Mutations at the interface of a nanobody designed against NifZ

Target, nitrogen fixation protein NifZ: MTEGRFPKYRRGQRVKAAIDLINDGSFPNTEPDGIVLGAGATGEIVRVAIHTEADVPIYTVDFGVQLLIGCFEEEITVL

Starting nanobody: EVQLVESGGGLVQAGGSLRLSCVASGIGSNLGFMAWYRQPPGNERDWVATILRRDKYYADSVKGRFTVSRDNAKNTLYLQMNSLEPEDTATYYCWDWVYQIWGQGTLVTVSS

Backbone model:
């Protein structure tokens, strides 16, 4: 899967959450299985990285109010 | 600022077990995209394990022996290490993919 190594999005792009982001146990200030961020929330990509061993792009998205969230590519879409 | 502090390292005999902890602190910290690396004496850092949301990935050398997990209430990432071998001797570091920061490391020594 060669597209896993080439990120679809780049730093600076405005995006929205494509799905509700559910607390998987990694967010200490949200109830377990609670909604961390609702679908449609908008943000800006501030970092793009590739986990080379897993061959997965990792997007750091700033959704405002001191809320930086790591996202998979399929969890966001461009505005 | 976000900080990571590892603990739980020590001296253990081959075949033994240890659980390492990595406590995250600071405004905005979360453990959604985290990894463990290790640096054997005199060598480069090697990837050990990664947790991305609910997905877990392991280096071939540790599959079946090591398990990565987290505890939401304690903002803590764990590495459970079972069936330890002398080759597992290293300083173990946690890494946060979102903030791209390392902890200070915890030394694990496995004696034969």
């Amino acid at each position: 899967m060669t597209e896993g190594r080439f990120p679809k999005y780049r730093r600076g792009q405005r995006v929205k959450a494509a799905i509700d982001l559910i607390n998987d146990g990694s967010f200490p200030n949200t109830e377990p299985d609670g909604i961390v961020l609702g679908a449609g929330a908008t943000g800006e990509i501030v970092r793009v990285a590739i986990h080379t061993e897993a061959d997965v792009p990792i997007y750091t998205v700033d959704f405002g109010v001191q809320l930086l969230i790591g996202c998979f590519e399929e969890e966001i879409t461009v505005l | 600022e976000v900080q990571l502090v590892e603990s739980g390292g020590g001296l253990v005999q081959a075949g033994g077990s240890l659980r390492l902890s990595c406590v995250a602190s600071g405004i905005g910290s979360n453990l959604g995209f985290m990894a463990w690396y290790r640096q054997p004496p005199g060598n480069e850092r090697d990837w050990v394990a990664t947790i991305l949301r609910r997905d877990k990935y392991y280096a071939d050398s540790v599959k079946g022996r090591f398990t990565v997990s987290r505890d939401n209430a304690k903002n803590t990432l764990y590495l459970q290490m079972n069936s330890l071998e002398p080759e597992d001797t290293a300083t173990y570091y946690c890494w946060d993919w979102v903030y791209q920061i390392w902890g200070q490391g915890t030394l694990v020594t496995v004696s034969s």

The site on NifZ centred on a largely nonpolar patch of Val56, Ile58, Gly70, Cys71 and Phe72, covered by nanobody Phe33 (CDR1), Leu52 (CDR2) and Trp97 (CDR3). Around it, the target offered His51, the acidic Asp24, Asp33 and Glu75, and a loop from Gln66 to Leu68. Numbering is sequential along each chain. Throughout, mutated residues are the nanobody's and their contact partners are the target's. All structures and binding effects were computed rather than measured, and may be mistaken.

The first mutant changed glycine 32, which grazed target Ser26, to arginine. It was predicted to show about the same affinity as the starting design and was not kept. Arg32 rested against target Asp24, but the nanobody lost salt bridges to Asp24 and Asp33 and a backbone hydrogen bond to Ser26, so gains and losses may have cancelled.

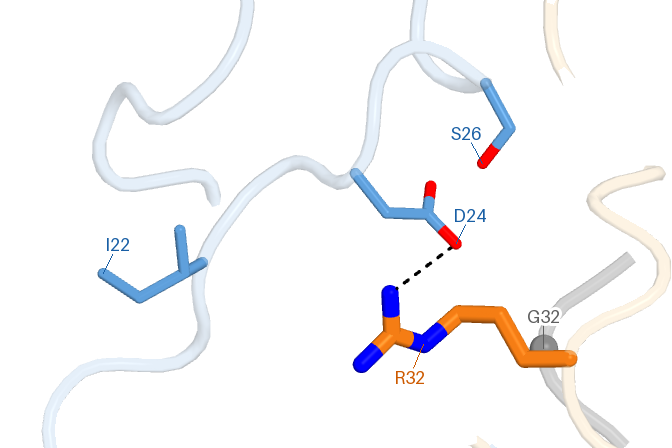
Glycine 32 to arginine near target Asp24 and Ser26, with the old residue gray, the new one orange and target residues blue. These views use one predicted model apiece and draw its polar contacts as dashes; the text goes by what most predictions agree on, which may be fewer bonds.

Next, phenylalanine 33 was changed to glycine and leucine 52 to phenylalanine. Phe33 had covered Ile58, Gly70, Cys71 and Phe72, while Leu52 had touched Val56, Ile58 and Phe72. Predicted binding was diminished. The nanobody shifted, Gly33 made no lasting contact, and Phe52 met His51, Ile58 and Phe72. A ring at 52 apparently could not replace the one removed from 33.

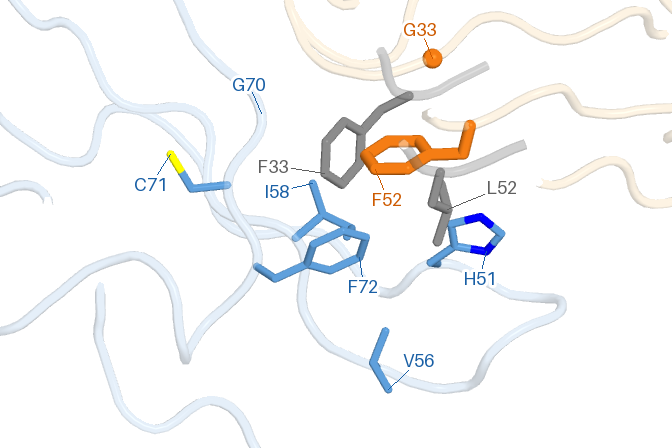
Phenylalanine 33 to glycine and leucine 52 to phenylalanine, with target His51, Ile58 and Phe72.

Phenylalanine 33 to aspartate, on the central patch, was paired with arginine 53 to lysine. Arg53 had touched Asp24 and Phe72, hydrogen-bonded to the Gly70 backbone and formed a salt bridge with Glu75. Computed binding came out far weaker than for the starting design. No reliable binding mode emerged, plausibly because burying a carboxylate against nonpolar residues is costly.

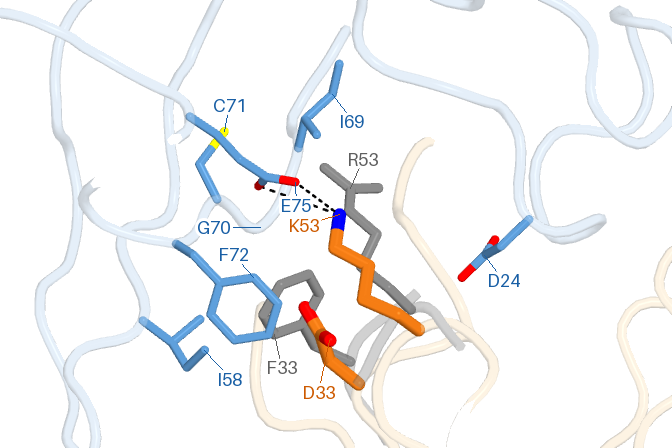
Phenylalanine 33 to aspartate and arginine 53 to lysine, with target Ile58, Phe72 and Glu75.

Leucine 52 to glutamine and tyrosine 99 to arginine replaced residues lying on the central patch and Leu68, respectively. This mutant was expected to associate less readily than the starting design. Gln52 hydrogen-bonded to Glu75 and the Gly70 backbone but left Val56 and Ile58, and Arg99 only brushed Arg47. The new polar bonds may not have repaid the lost packing.

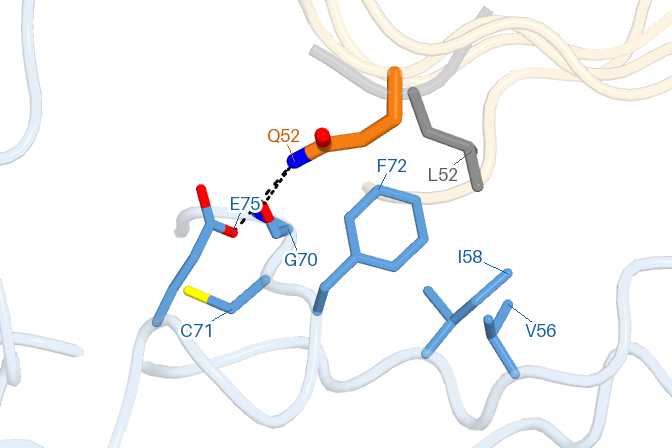
Leucine 52 to glutamine, with target Val56, Ile58, Gly70 and Glu75.

Serine 29, which skimmed Pro28, was changed to alanine, and arginine 53, the partner of Glu75, to lysine. The nanobody showed a predicted gain in affinity and became the best design so far. Ala29 remained marginal. Lys53 gave up the bond to Gly70 but kept the salt bridge and also packed against Glu75, while nanobody Asn72 gained a hydrogen bond to Asn23. Lysine may fit this acidic edge better, although the two mutations were not separated.

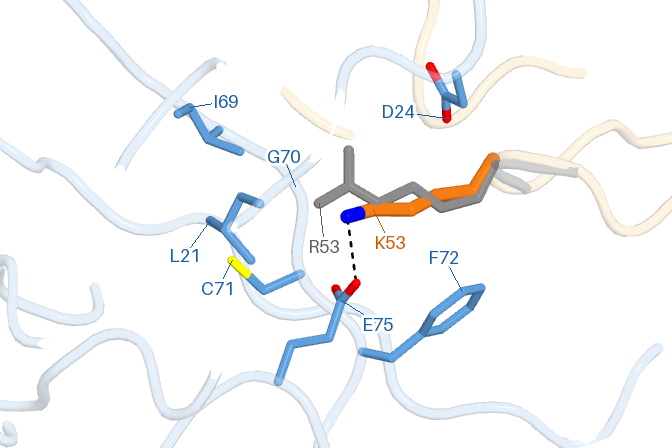
Arginine 53 to lysine, with target Asp24, Phe72 and Glu75.

On that background, leucine 52 was changed to proline and tyrosine 99 to phenylalanine. The leucine had touched Val56 and Phe72, and the tyrosine Leu68. Modelled binding was greatly diminished, and the nanobody could not be placed with confidence. Proline, which restricts the backbone and removes an amide hydrogen, seemed a likelier cause than the loss of a hydroxyl at 99.

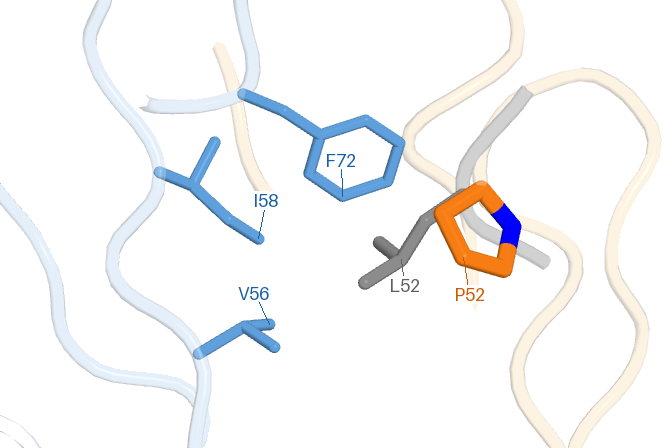
Leucine 52 to proline, with target Val56, Ile58 and Phe72.

Asparagine 30, which touched Phe27 and hydrogen-bonded to the Leu68 backbone, was changed to arginine. Predicted binding came out about equal to that of the best design so far, and the asparagine stayed. Arg30 lay against Ser26 and Phe27. Nanobody Asn72 gained contacts on this target loop while Leu31 and Gly32 lost theirs, suggesting an even exchange.

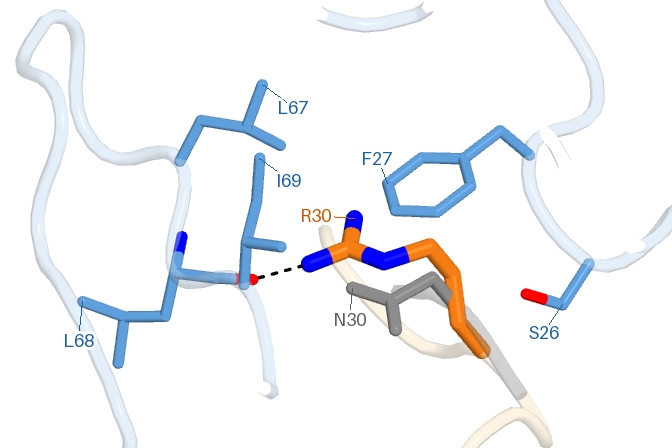
Asparagine 30 to arginine, with target Ser26, Phe27 and Leu68.

Lysine 53 to leucine and arginine 54 to lysine altered two residues that touched Asp24 and formed salt bridges with Glu75 and Asp33, respectively. The mutant was predicted to associate far less readily. Leu53 touched only Phe72, and Lys54 found no steady partner. Losing both salt bridges probably mattered, and a positive charge at 54 was not enough here to hold target Asp33.

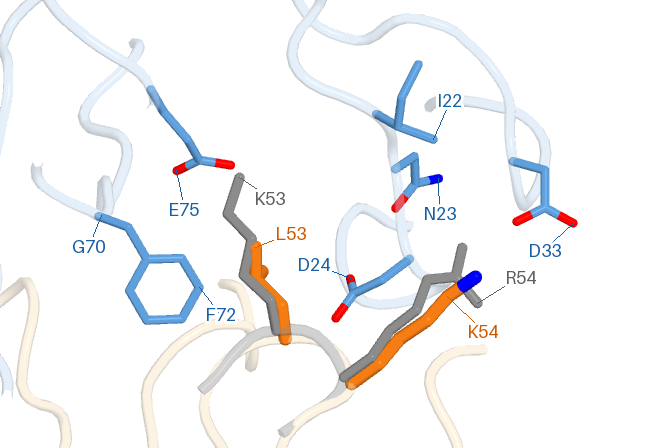
Lysine 53 to leucine and arginine 54 to lysine, with target Asp24, Asp33 and Glu75.

Phenylalanine 33 to aspartate was then combined with leucine 52 to tyrosine, both at residues covering the central patch. A large loss in affinity was predicted, with no dependable pose. As in the earlier Asp33 mutant, a charge on this nonpolar surface was a plausible cause, though the bulkier tyrosine may also have contributed.

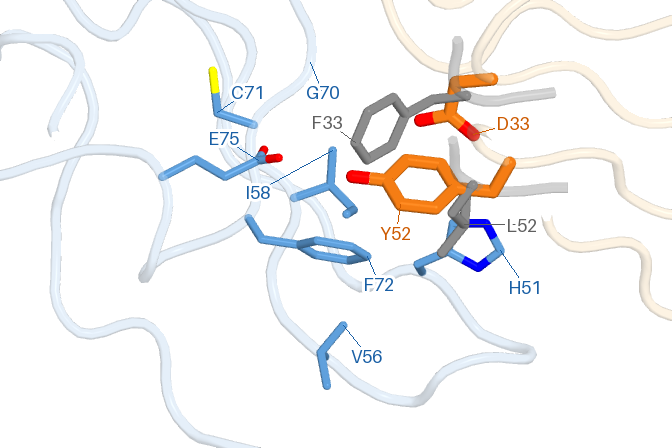
Phenylalanine 33 to aspartate and leucine 52 to tyrosine, with target Val56, Ile58 and Phe72.

Valine 98 in CDR3 was changed to arginine. Its backbone had hydrogen-bonded to Arg47 and Thr60, and its side chain had touched Leu68. Predicted binding was enhanced, and the mutation was carried forward. Arg98 kept both backbone bonds, added a hydrogen bond to the Leu68 backbone and lay against Gly70, while several CDR1 contacts rearranged. Its length and hydrogen-bond donors probably let it engage target backbone in a way valine could not.

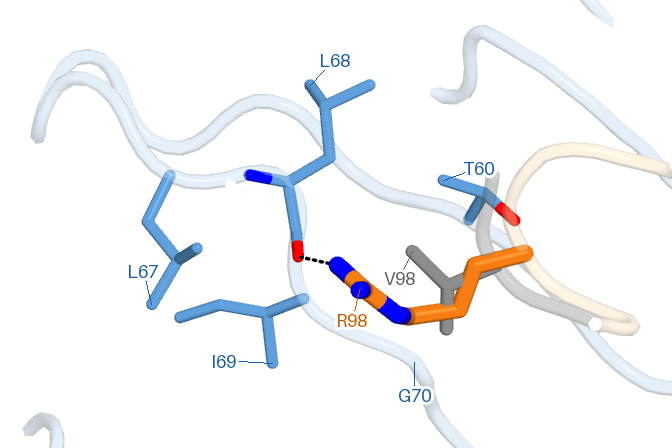
Valine 98 to arginine, with target Thr60, Leu68 and Gly70.

Phenylalanine 33 to tyrosine and leucine 52 to isoleucine modified the pair that shared Ile58 and Phe72. Computed binding came out far weaker than for the best design so far, and no convincing complex formed. The central patch may leave little room for an added hydroxyl or a shifted branch, but either mutation could have been responsible.

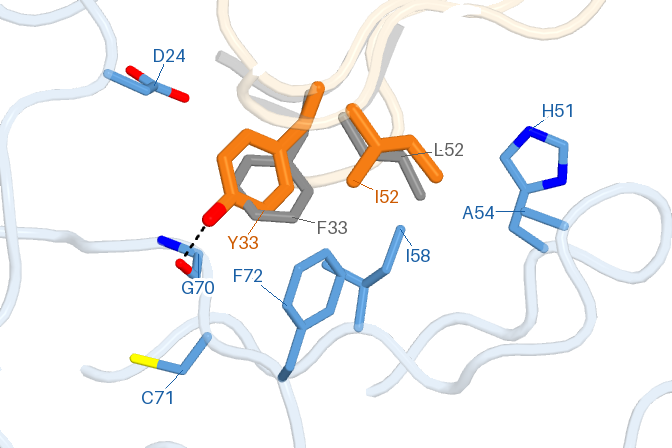
Phenylalanine 33 to tyrosine and leucine 52 to isoleucine, with target Ile58, Gly70 and Phe72.

Glycine 28, in faint contact with Leu67, was changed to glutamine, and tyrosine 99, resting on Leu68, to asparagine. This mutant was expected to associate more readily and became the best design so far. Gln28 hydrogen-bonded to the backbone of Gln66 and Leu68 and packed against Leu67 and Leu68, whereas Asn99 scarcely reached Arg47. The new hold on this loop offered a likely explanation, though neither mutation was tested alone.

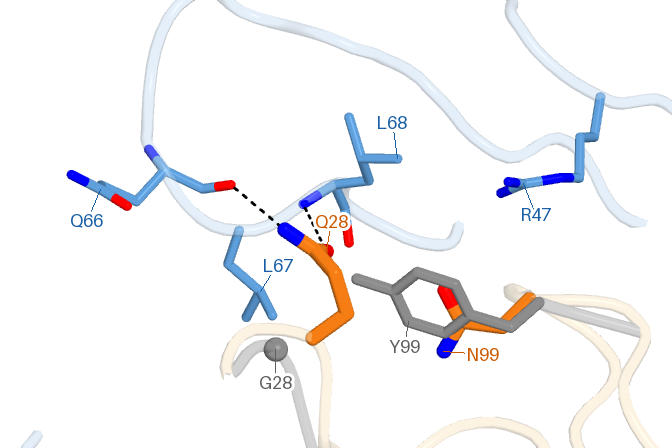
Glycine 28 to glutamine and tyrosine 99 to asparagine, with target Arg47, Gln66, Leu67 and Leu68.

Glutamine 28, on that loop, was next changed to aspartate, and tyrosine 57, which touched Ala54, to valine. The nanobody showed a large predicted loss in affinity and had no well-defined placement. Aspartate's side chain cannot donate hydrogen bonds to backbone carbonyls, and valine has less reach than tyrosine, so both mutations could have removed contacts.

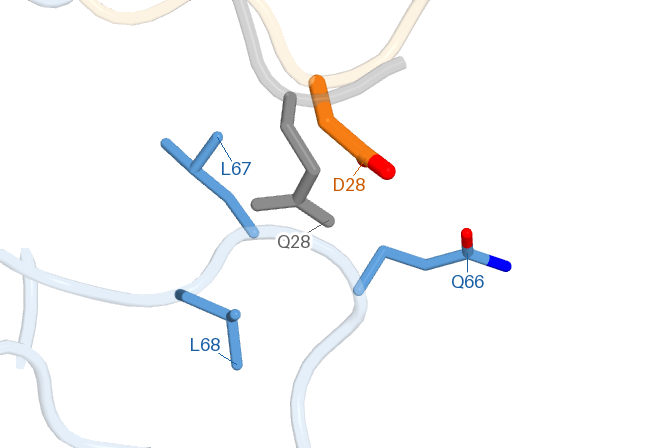
Glutamine 28 to aspartate, overlaid on the earlier design's pose, with target Gln66, Leu67 and Leu68.

Glycine 32 to tyrosine was paired with phenylalanine 33 to leucine. The glycine had brushed Asp24 and Ser26, and the phenylalanine had spanned the central patch. Modelled binding was sharply diminished, leaving no trustworthy contacts to inspect. Crowding at 32 and loss of the flat ring at 33 were both possible reasons.

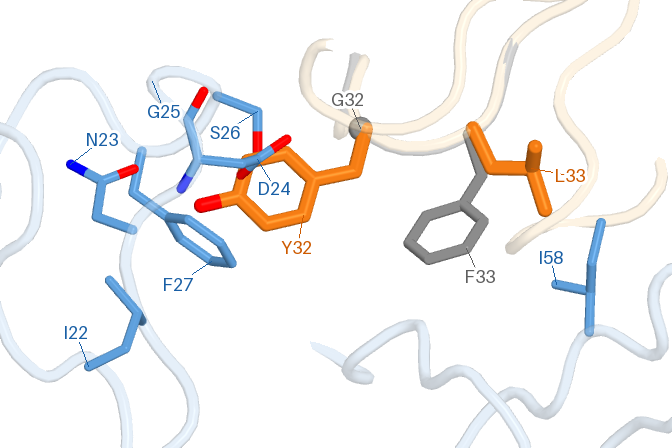
Glycine 32 to tyrosine and phenylalanine 33 to leucine, overlaid on the earlier design's pose, with target Asp24, Ser26 and Ile58.

Lysine 53 to arginine and arginine 98 to valine restored two starting residues. Lys53 had paired with Glu75, and Arg98 had engaged Leu68 and Gly70. Predicted binding came out far weaker than for the best design so far. Arg53 kept the salt bridge and regained its bond to Gly70, while Val98 touched Thr60 but lost Leu68 and Gly70. This fitted the earlier benefit of Arg98, without settling the share of position 53.

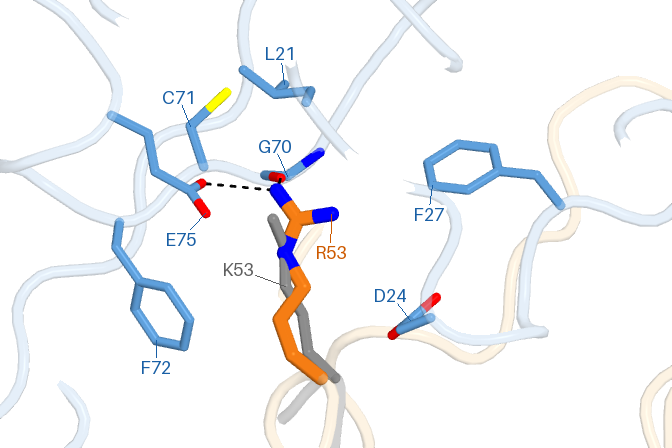
Lysine 53 to arginine, with target Asp24, Gly70, Phe72 and Glu75.

Threonine 50, which both touched and hydrogen-bonded to His51, was changed to asparagine. The mutant was predicted to associate far less readily, and its pose was unresolved. Since asparagine can also form hydrogen bonds, threonine's compact shape and the position of its hydroxyl probably mattered more than polarity alone.

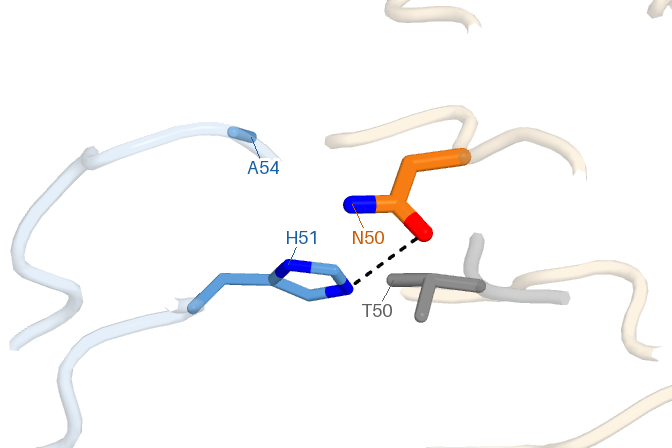
Threonine 50 to asparagine, with target His51 and Ala54.

Glutamine 28 to asparagine and arginine 98 to valine replaced two residues bonded to the Leu68 backbone. A large loss in affinity was computed. Asn28 only grazed Gln66 and Leu67, and Val98 kept a backbone bond to Arg47 and contact with Thr60. Both side chains appeared too short to hold the loop.

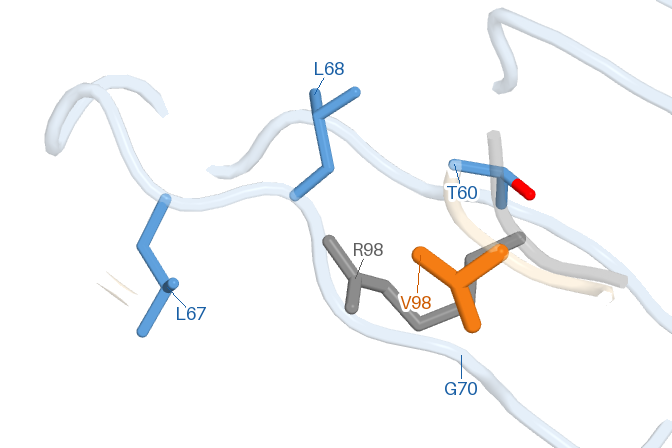
Arginine 98 to valine, with target Thr60, Leu68 and Gly70.

Lysine 53, in contact with Asp24, Phe72 and Glu75, was changed to asparagine, and tyrosine 57, beside Ala54, to tryptophan. Predicted binding was greatly diminished, with no reliable arrangement of the complex. Removing the charge at 53 may have hurt, as suspected for Leu53, although the larger ring at 57 could not be excluded.

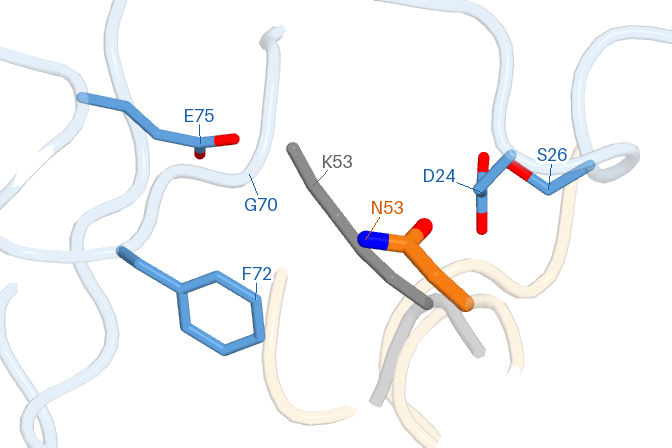
Lysine 53 to asparagine, overlaid on the earlier design's pose, with target Asp24, Phe72 and Glu75.

Leucine 52, seated among Val56, Ile58 and Phe72, was changed to tyrosine on its own. Computed binding came out far weaker than for the best design so far, and no credible pose was found. The large, polar-tipped ring probably did not fit a space suited to leucine, in keeping with the losses in every other mutant altered at 52.

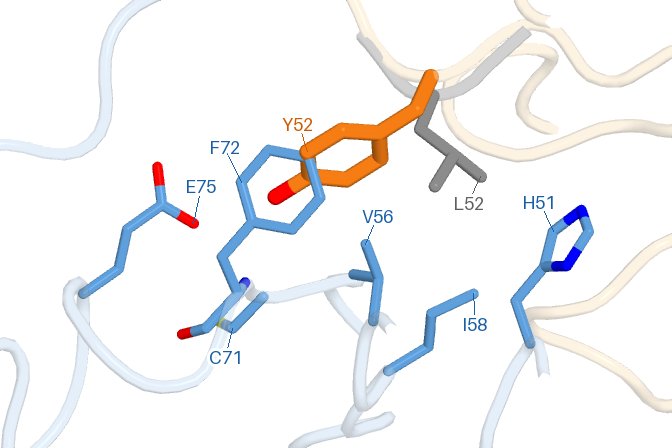
Leucine 52 to tyrosine, overlaid on the earlier design's pose, with target Val56, Ile58 and Phe72.

The best design overall carried glycine 28 to glutamine, serine 29 to alanine, arginine 53 to lysine, valine 98 to arginine and tyrosine 99 to asparagine. Its interface was modelled with confidence, and it was predicted to bind far better than the starting design.

Final nanobody: EVQLVESGGGLVQAGGSLRLSCVASGIQANLGFMAWYRQPPGNERDWVATILKRDKYYADSVKGRFTVSRDNAKNTLYLQMNSLEPEDTATYYCWDWRNQIWGQGTLVTVSS

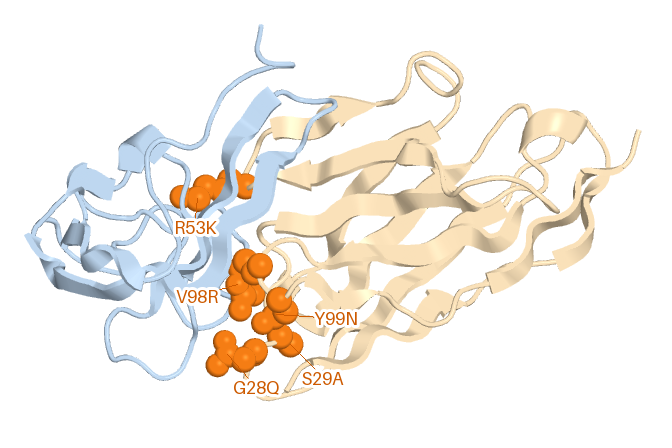
The final complex, with NifZ pale blue, the nanobody pale orange and side chains that differ from the start as orange spheres.

Against NifZ, the predictions favored a closely fitted nonpolar centre, with nanobody Phe33 and Leu52 on the patch around target Ile58 and Phe72, and the small hydroxyl-bearing Thr50 on target His51. Nanobody Trp47 and Trp97 also flanked that histidine but were never varied. At the acidic edge, they favored positive side chains, with nanobody Lys53 facing target Glu75 and Arg54 facing target Asp33. Along the target backbone from Gln66 to Gly70, they favored long hydrogen-bond donors, nanobody Arg98 and probably Gln28, of which only Arg98 was tested alone. Position 99 did not need an aromatic ring when Gln28 and Arg98 were present, and arginine at 30 or 32 brought no clear gain. The predictions argued directly against tyrosine at 52 and asparagine at 50 and, from paired mutations, against replacing Phe33, making other substitutions at 52, neutralizing 53, or shortening the side chains at 28 and 98.